A minibinder against a 6-phosphogluconate dehydrogenase domain

The surface we are looking at belongs to a 6-phosphogluconate dehydrogenase NADP-binding domain-containing protein from Pseudomonadota. It consists of an exposed strand edge, with hydrophobic side chains on one side and an arginine-bearing helix on the other, and a 93-residue minibinder lies across it. The structures and outcomes I describe are all computed rather than measured, so real binding may differ.

Here is the target: MPRVAFIGLGRMGHGMAGRYLDAGFTVTLWNRSKAKAEDLIARGATWATSPEDAAIDADAVVTMVADDGASRAVWLGPKGAAKTAKAGTIAIECSTVSYDHVREMGRELNARGLIYVDCP

And here is the starting binder: SLPLQIHSIDIVIDGDDADIELRVSMPPGMRARIFISVRTADGREKEALLEVSSPGDAKARSEDAEVESVEPDPDDPNTFIIRLRRRLRRASS

Here is the predicted structure of the unmutated complex.
């Protein structure tokens, strides 16, 4: 059963995470505010305390956050997902981010063995 | 929509060029930019950013590499095989 880490639960992120639960994925969630995750947790999603924690054993890590800075923080920050995501994990950026950001993140995450994909 | 899946990335270095083959599946209506890194024989990294759109109009393009083909996988109709050629150094001097 595929394991997906979902980082960022704004309106679109919340909806997408719900669709993964409906499709039978094992879903681990992180959001700056846990309150936005409570209904998804009640539906069987697992809460993580940080992006780093969410990425443990994930087959894919999906981010849907506000901007370039938020994206960099959840991937490469002190508790970022890149610290624990295994080599070969697909890093899926669903956030609206700049072209330069995509190339920068691609270089840094590929150096850690991740496959970086931007899907706005 | 379900996330895109990258089933394989195969890279063959032929002198100054890299032949890259991706097998990828995507939900209908998804557009994605896939970052691909190629390590040269001298250890340097060269990048290619591949833009892919699906469905029904499976197209791929890249500013860093020449897209040679985009074909459905004969064994899985939701999977596309994308072949690229990345120049690793300038051909002229």

The binder's third strand pairs with the target's edge, R33 and F35 making backbone hydrogen bonds to target D118 and Y116. The binder's N-terminal stretch covers the hydrophobic side, while its E47, L49, E63 and D64 face the helix. Each design mutates the best binder so far, which I call the parent sequence.

We begin with R33W and D64T, and the predicted grip on the target loosens drastically. Binder R33 formed a salt bridge with target D118, and binder D64 another with target R103. Neither replacement is charged, and the model can no longer place the binder with confidence. This pair cannot tell us which loss matters.

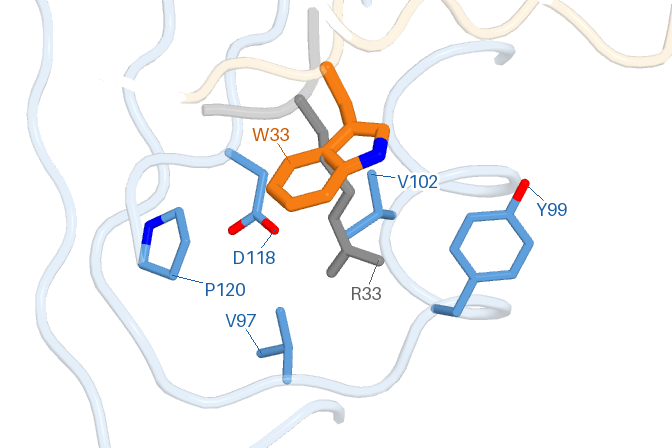
R33W near target D118 and P120, with the old side chain in gray, the new one in orange and target residues in blue. These views use one predicted model apiece and draw its polar contacts as dashes; the text follows the consensus of the predictions, so the two can differ.

F35W with I36V gives a large loss in computed affinity. Binder F35 lay against target R103, G106, R107, N110 and Y116, whereas I36 only grazed N110. No reliable pose remains. Glycine leaves a shallow hollow on a helix, and tryptophan may be too big for it, though the valine could also contribute.

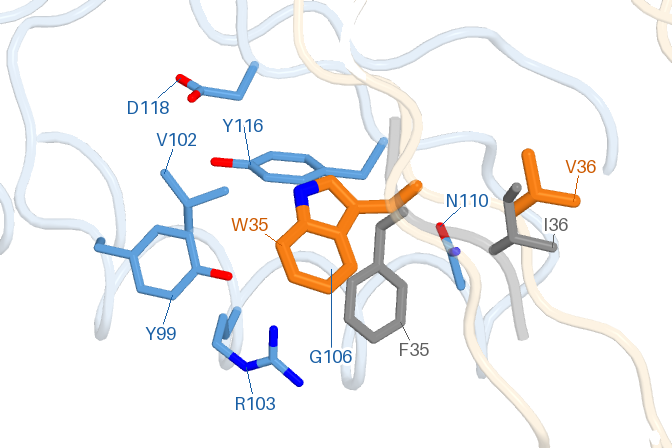
F35W and I36V beside target R103, G106, N110 and Y116.

Carrying I34A, the binder is predicted to be severely impaired. Its I34 rested on target V117, and with alanine there is no dependable placement. Since this mutation comes alone, I infer that the strand pairing needs the support of a substantial hydrophobic side chain here.

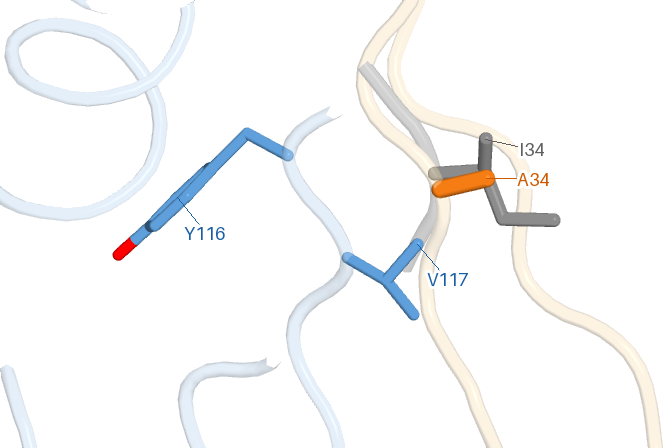
I34A opposite target Y116 and V117.

With L4Y in place, the binder is expected to underperform the parent sequence. Tyrosine touches target V117 as leucine did, but binder F35 loses its packing against target Y116. Perhaps the larger ring disturbs the fit along the strand.

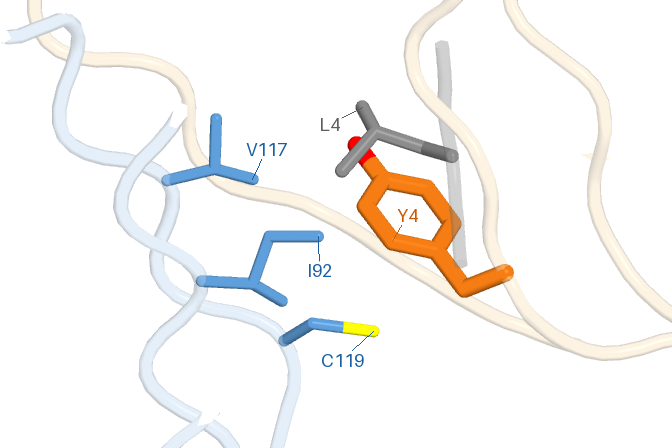
L4Y among target I92, V117 and C119.

Next come F35L and R87P, and the modelled grip loosens. Leucine keeps target G106 and R107 and makes a backbone hydrogen bond to N110, but gives up R103 and Y116, including the strand-pairing bond. Binder L49 also leaves target V102. Leucine probably covers the helix less well than a flat ring. Position 87 has no lasting contact either way, but proline could strain its strand.

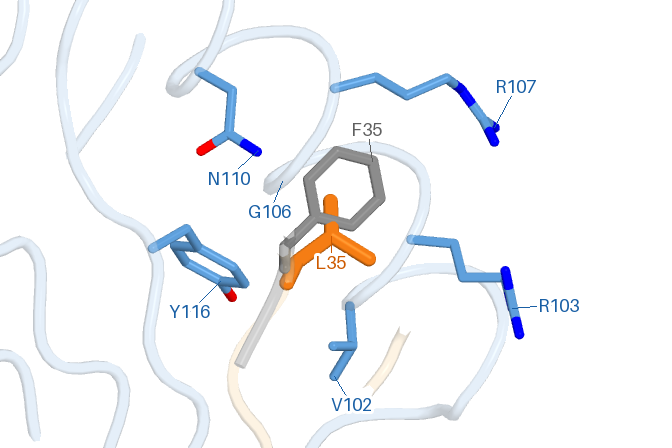
F35L against target R103, G106, R107, N110 and Y116.

The variant with L4I and L49I shows a loss in predicted affinity. At binder position 4, isoleucine retains target V117 and adds I92. At 49, it retains target Y99 and R103 but misses V102. Branching nearer the backbone may shorten its reach there, a cost that could outweigh the added contact.

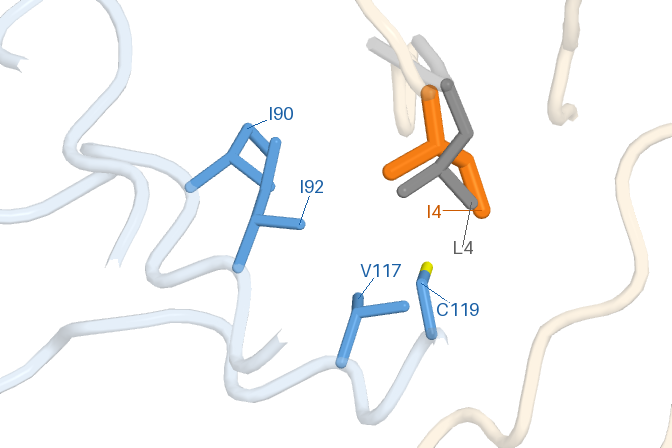
L4I near target I90, I92, V117 and C119.

Carrying I6V and S37L, the binder improves in predicted binding. Its position 6 moves from target I90 to I115, staying on hydrophobic ground. Position 37 still meets target N110, where leucine offers more surface than serine. Either could explain the gain, and both enter the parent sequence.

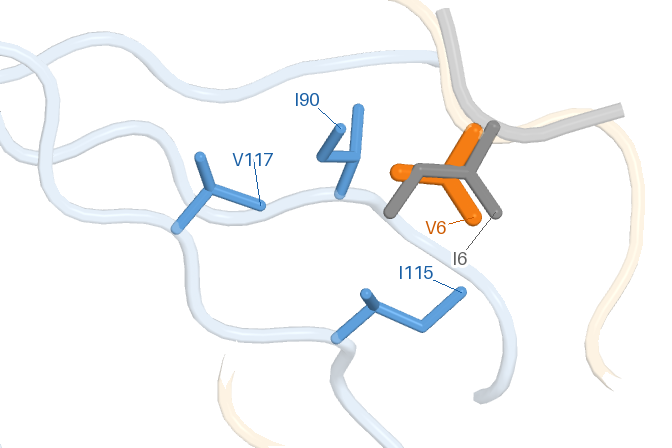
I6V beside target I90, I115 and V117.

With L2P and L37V, the binder is expected to fall far short of this new parent. Proline gives up leucine's contact with target F25, while valine still touches N110. The binder's N-terminus rearranges: P3 reaches target A23, and L4 trades V117 for I92 and a backbone hydrogen bond to Y20. Across the interface, binder L49 loses target V102 and D64 loses its salt bridge. The leucine at position 2 may help hold this end in register.

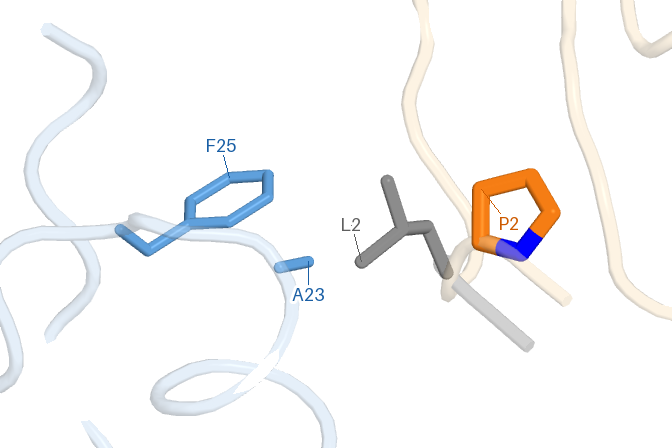
L2P near target A23 and F25.

Under L2N and V6F, the predicted grip weakens. Polar asparagine lets go of target F25, phenylalanine exchanges I115 for I90 and V117, and the pose shifts. Binder P3 gains target A23 and F25, and L4 swaps V117 for I92, but F35 loses N110 and L49 loses V102. The new packing apparently comes at the expense of the helix side.

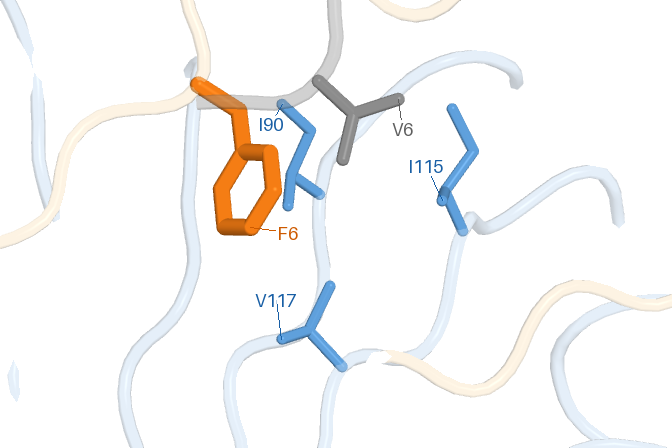
V6F among target I90, I115 and V117.

I13E with A58V brings a drop in computed affinity. Neither binder position holds a steady contact, before or after, yet binder L49 loses target V102 and R103, and D64 loses its salt bridge. The cause is unclear, though a charge in place of a hydrophobic strand residue might unsettle the binder's fold.

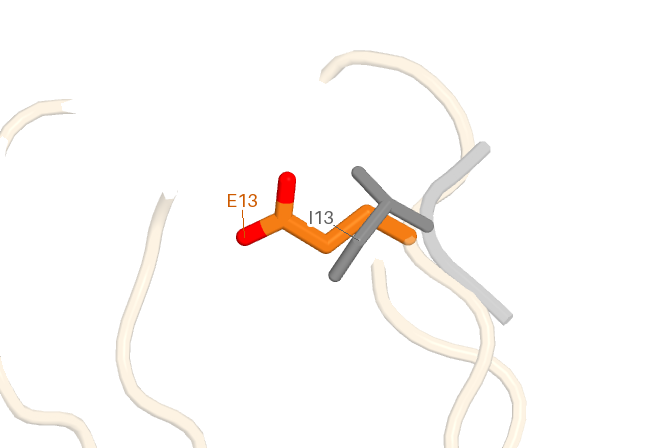
I13E, with no target residue close enough to draw.

Carrying A32P and F35L, the binder is greatly impaired in the prediction. Its A32 only brushed target V117, D118 and C119, while F35 held the helix and bonded to Y116. Now no trustworthy pose emerges. F35L retained a pose earlier, so I suspect that proline, lacking an amide hydrogen, adds damage by distorting the pairing strand.

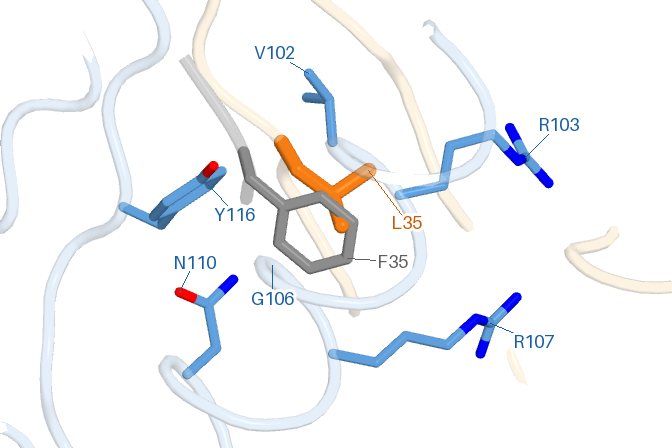
F35L facing target R103, G106, R107, N110 and Y116.

With R31I and E63L, the binder is predicted to trail the parent sequence by a wide margin. Position 31 skims target D118, C119 and P120 either way, but leucine at 63 cannot make glutamate's hydrogen bond to target Y99. Binder L2 loses target F25 and L49 loses R103, although F35 gains a backbone hydrogen bond to N110. These scattered changes do not single out a cause.

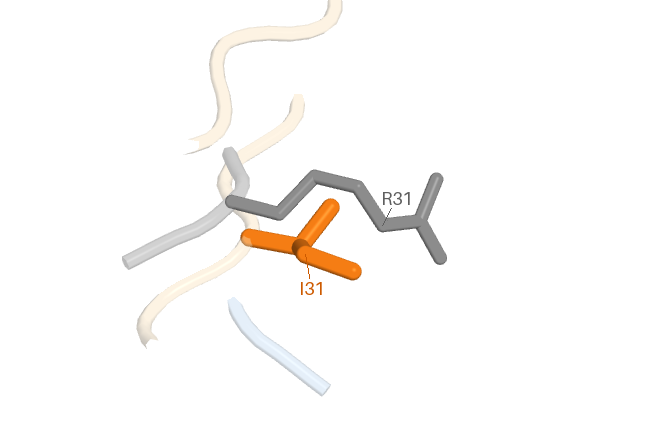
R31I, shown without target residues because none lies near enough.

Now P3M, and the modelled grip tightens. Proline touched only target Y20. Methionine keeps that contact and extends to V4, F25, A60 and I92, so its long, flexible side chain seems to fill a hydrophobic pocket that proline could not reach. This mutation acts alone, and it joins the parent sequence.

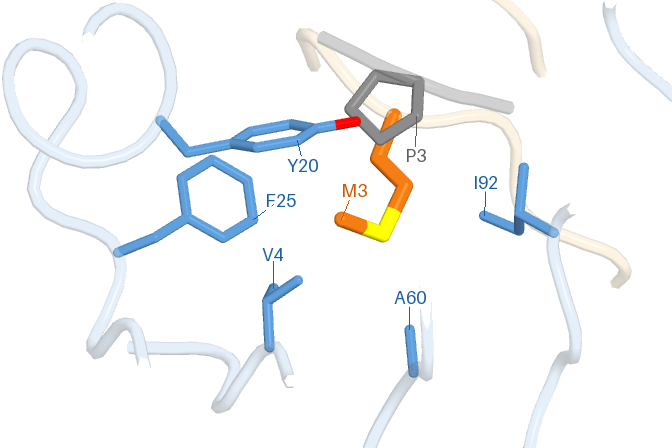
P3M among target V4, Y20, F25, A60 and I92.

R33W by itself gives essentially no change in predicted affinity. The salt bridge to target D118 goes, but the backbone hydrogen bond and packing stay. Tryptophan adds target P120, and binder M30 and A32 settle against C119. Packing seems to compensate for charge, so our first design may have suffered from D64T, the combination or its earlier background. The parent keeps arginine.

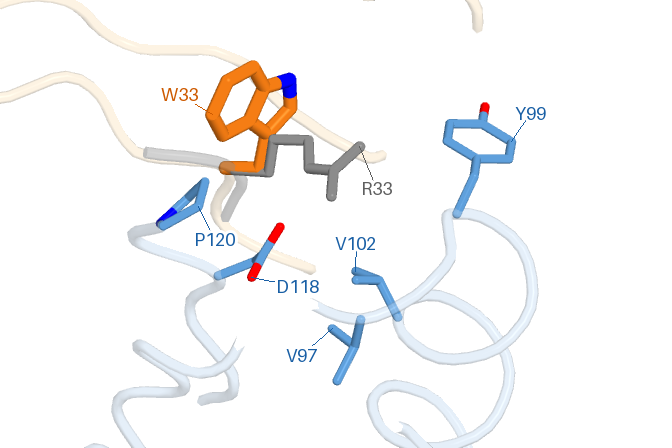
R33W alongside target D118 and P120.

Carrying L2F and L4Q, the binder is expected to bind far more weakly. In the parent, its L2 lies on target R19, Y20 and F25, and its L4 on V117. Neither replacement finds a stable contact, and the binder adopts a different pose. Polar glutamine is a poor partner for valine, and phenylalanine may be the wrong shape, but we cannot separate their effects.

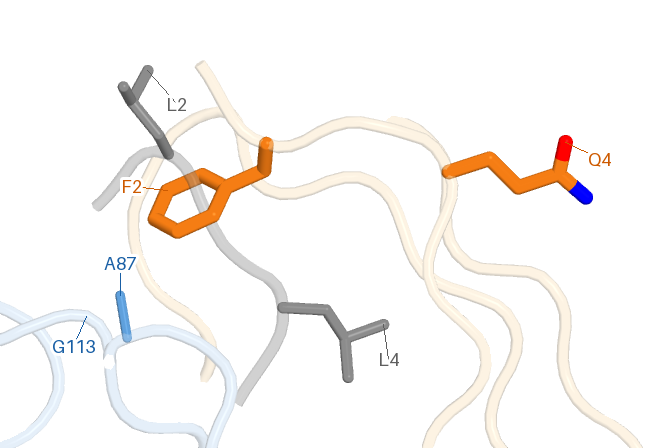
L2F and L4Q, with the old binder laid onto the new pose and target A87 and G113 drawn.

With A32L and L49A, the binder falls well below the parent in the prediction. Leucine at 32 now packs against target C119, but alanine at 49 scarcely reaches Y99 and abandons V102 and R103. The pose shifts, drawing binder M3 away from target V4, A60 and I92 toward R19, while binder L4 gains I92 and a backbone hydrogen bond to Y20. Losing the helix anchor plausibly pulls methionine from its pocket, though the added bulk at 32 might also push.

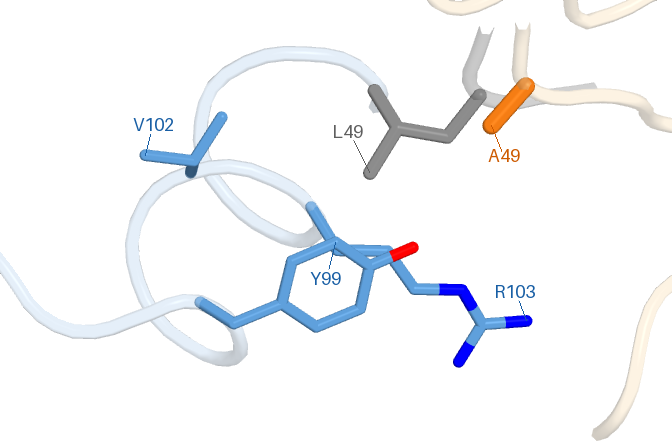
L49A opposite target Y99, V102 and R103.

For L4A with R39I, the computed grip loosens sharply. Binder L4 covered target V117, while R39 merely brushed N110 and A111, and the model now finds no convincing pose. Stripping the cover from V117 is the likelier cause, although it is not tested alone.

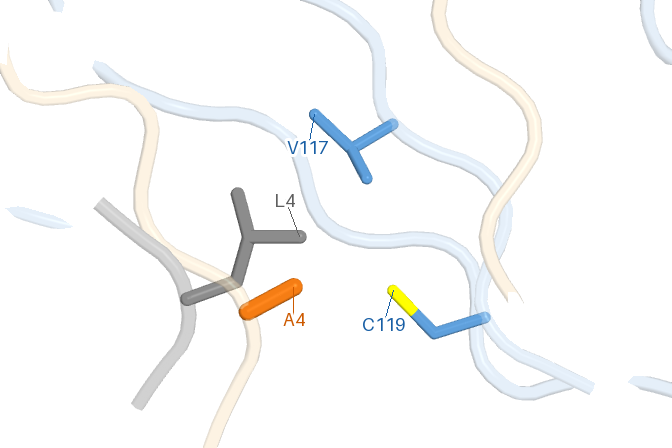
L4A near target V117 and C119.

E47D leaves predicted affinity about level. Glutamate bridged target R103 and R107, and the shorter aspartate reaches only R103. Binder L49 also loses R103, and E63 its hydrogen bond to target Y99, so those contacts seem individually dispensable here. The parent keeps glutamate.

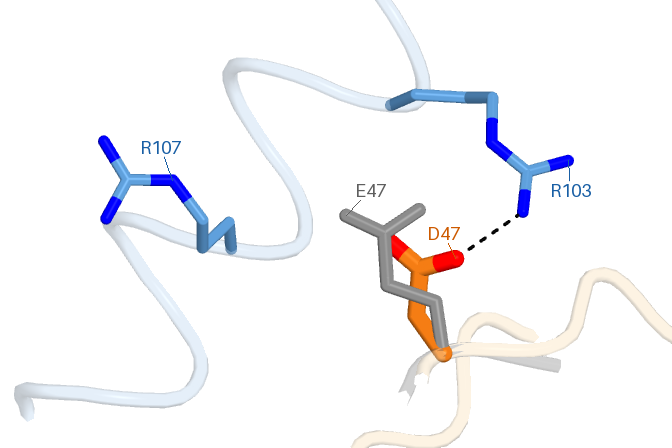
E47D facing target R103 and R107.

Carrying L4I and K46Y, the binder is predicted to improve on the parent sequence. Isoleucine again adds target I92 to V117, and binder V6 picks up target I90. Position 46 has no steady contact as lysine or tyrosine, so any effect is probably indirect. L4I now comes with L49 intact, which may explain the contrast with its earlier outing, though neither mutation can take sole credit. Both are kept.

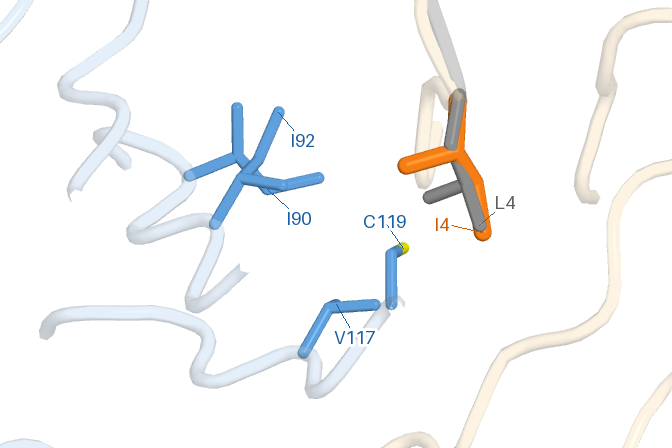
L4I beside target I90, I92, V117 and C119.

That makes this the best design overall. It carries P3M, L4I, I6V, S37L and K46Y, and is predicted to bind far better than the start, with a confidently modelled interface.

Here is its sequence: SLMIQVHSIDIVIDGDDADIELRVSMPPGMRARIFILVRTADGREYEALLEVSSPGDAKARSEDAEVESVEPDPDDPNTFIIRLRRRLRRASS

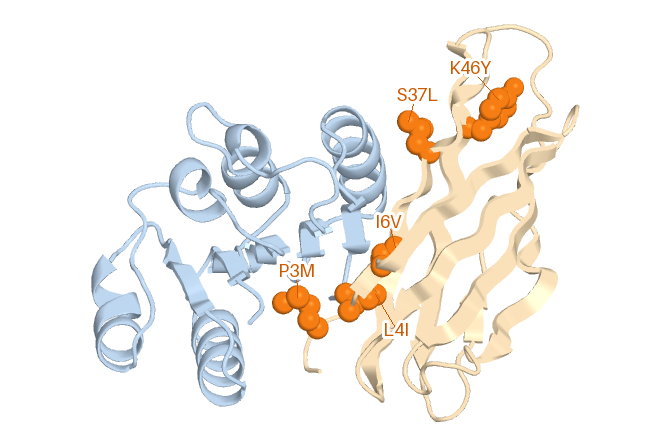
The final complex, with the target in pale blue, the binder in pale orange and side chains that differ from the start as orange spheres.

So what does this target want? The predictions favor a binder strand paired with target Y116 and D118, supported by isoleucine at binder position 34 and phenylalanine at 35, with leucine at 37 meeting target N110. Position 33 can take arginine or tryptophan. On the hydrophobic side, they favor methionine at 3 reaching into the pocket by target Y20 and F25, flanked by aliphatic residues at 2, 4 and 6. On the helix, they favor leucine at 49 spanning target Y99, V102 and R103, with acidic residues nearby to meet the arginines.

Avoid shrinking binder position 34 to alanine or putting tyrosine at 4. The paired mutations also argue, less directly, against trimming 4 or 49, replacing F35, making 2 or 4 polar, removing the acids at 63 and 64, and placing proline in the pairing strand. Above all, the predictions favor added packing that leaves both sides of the interface seated.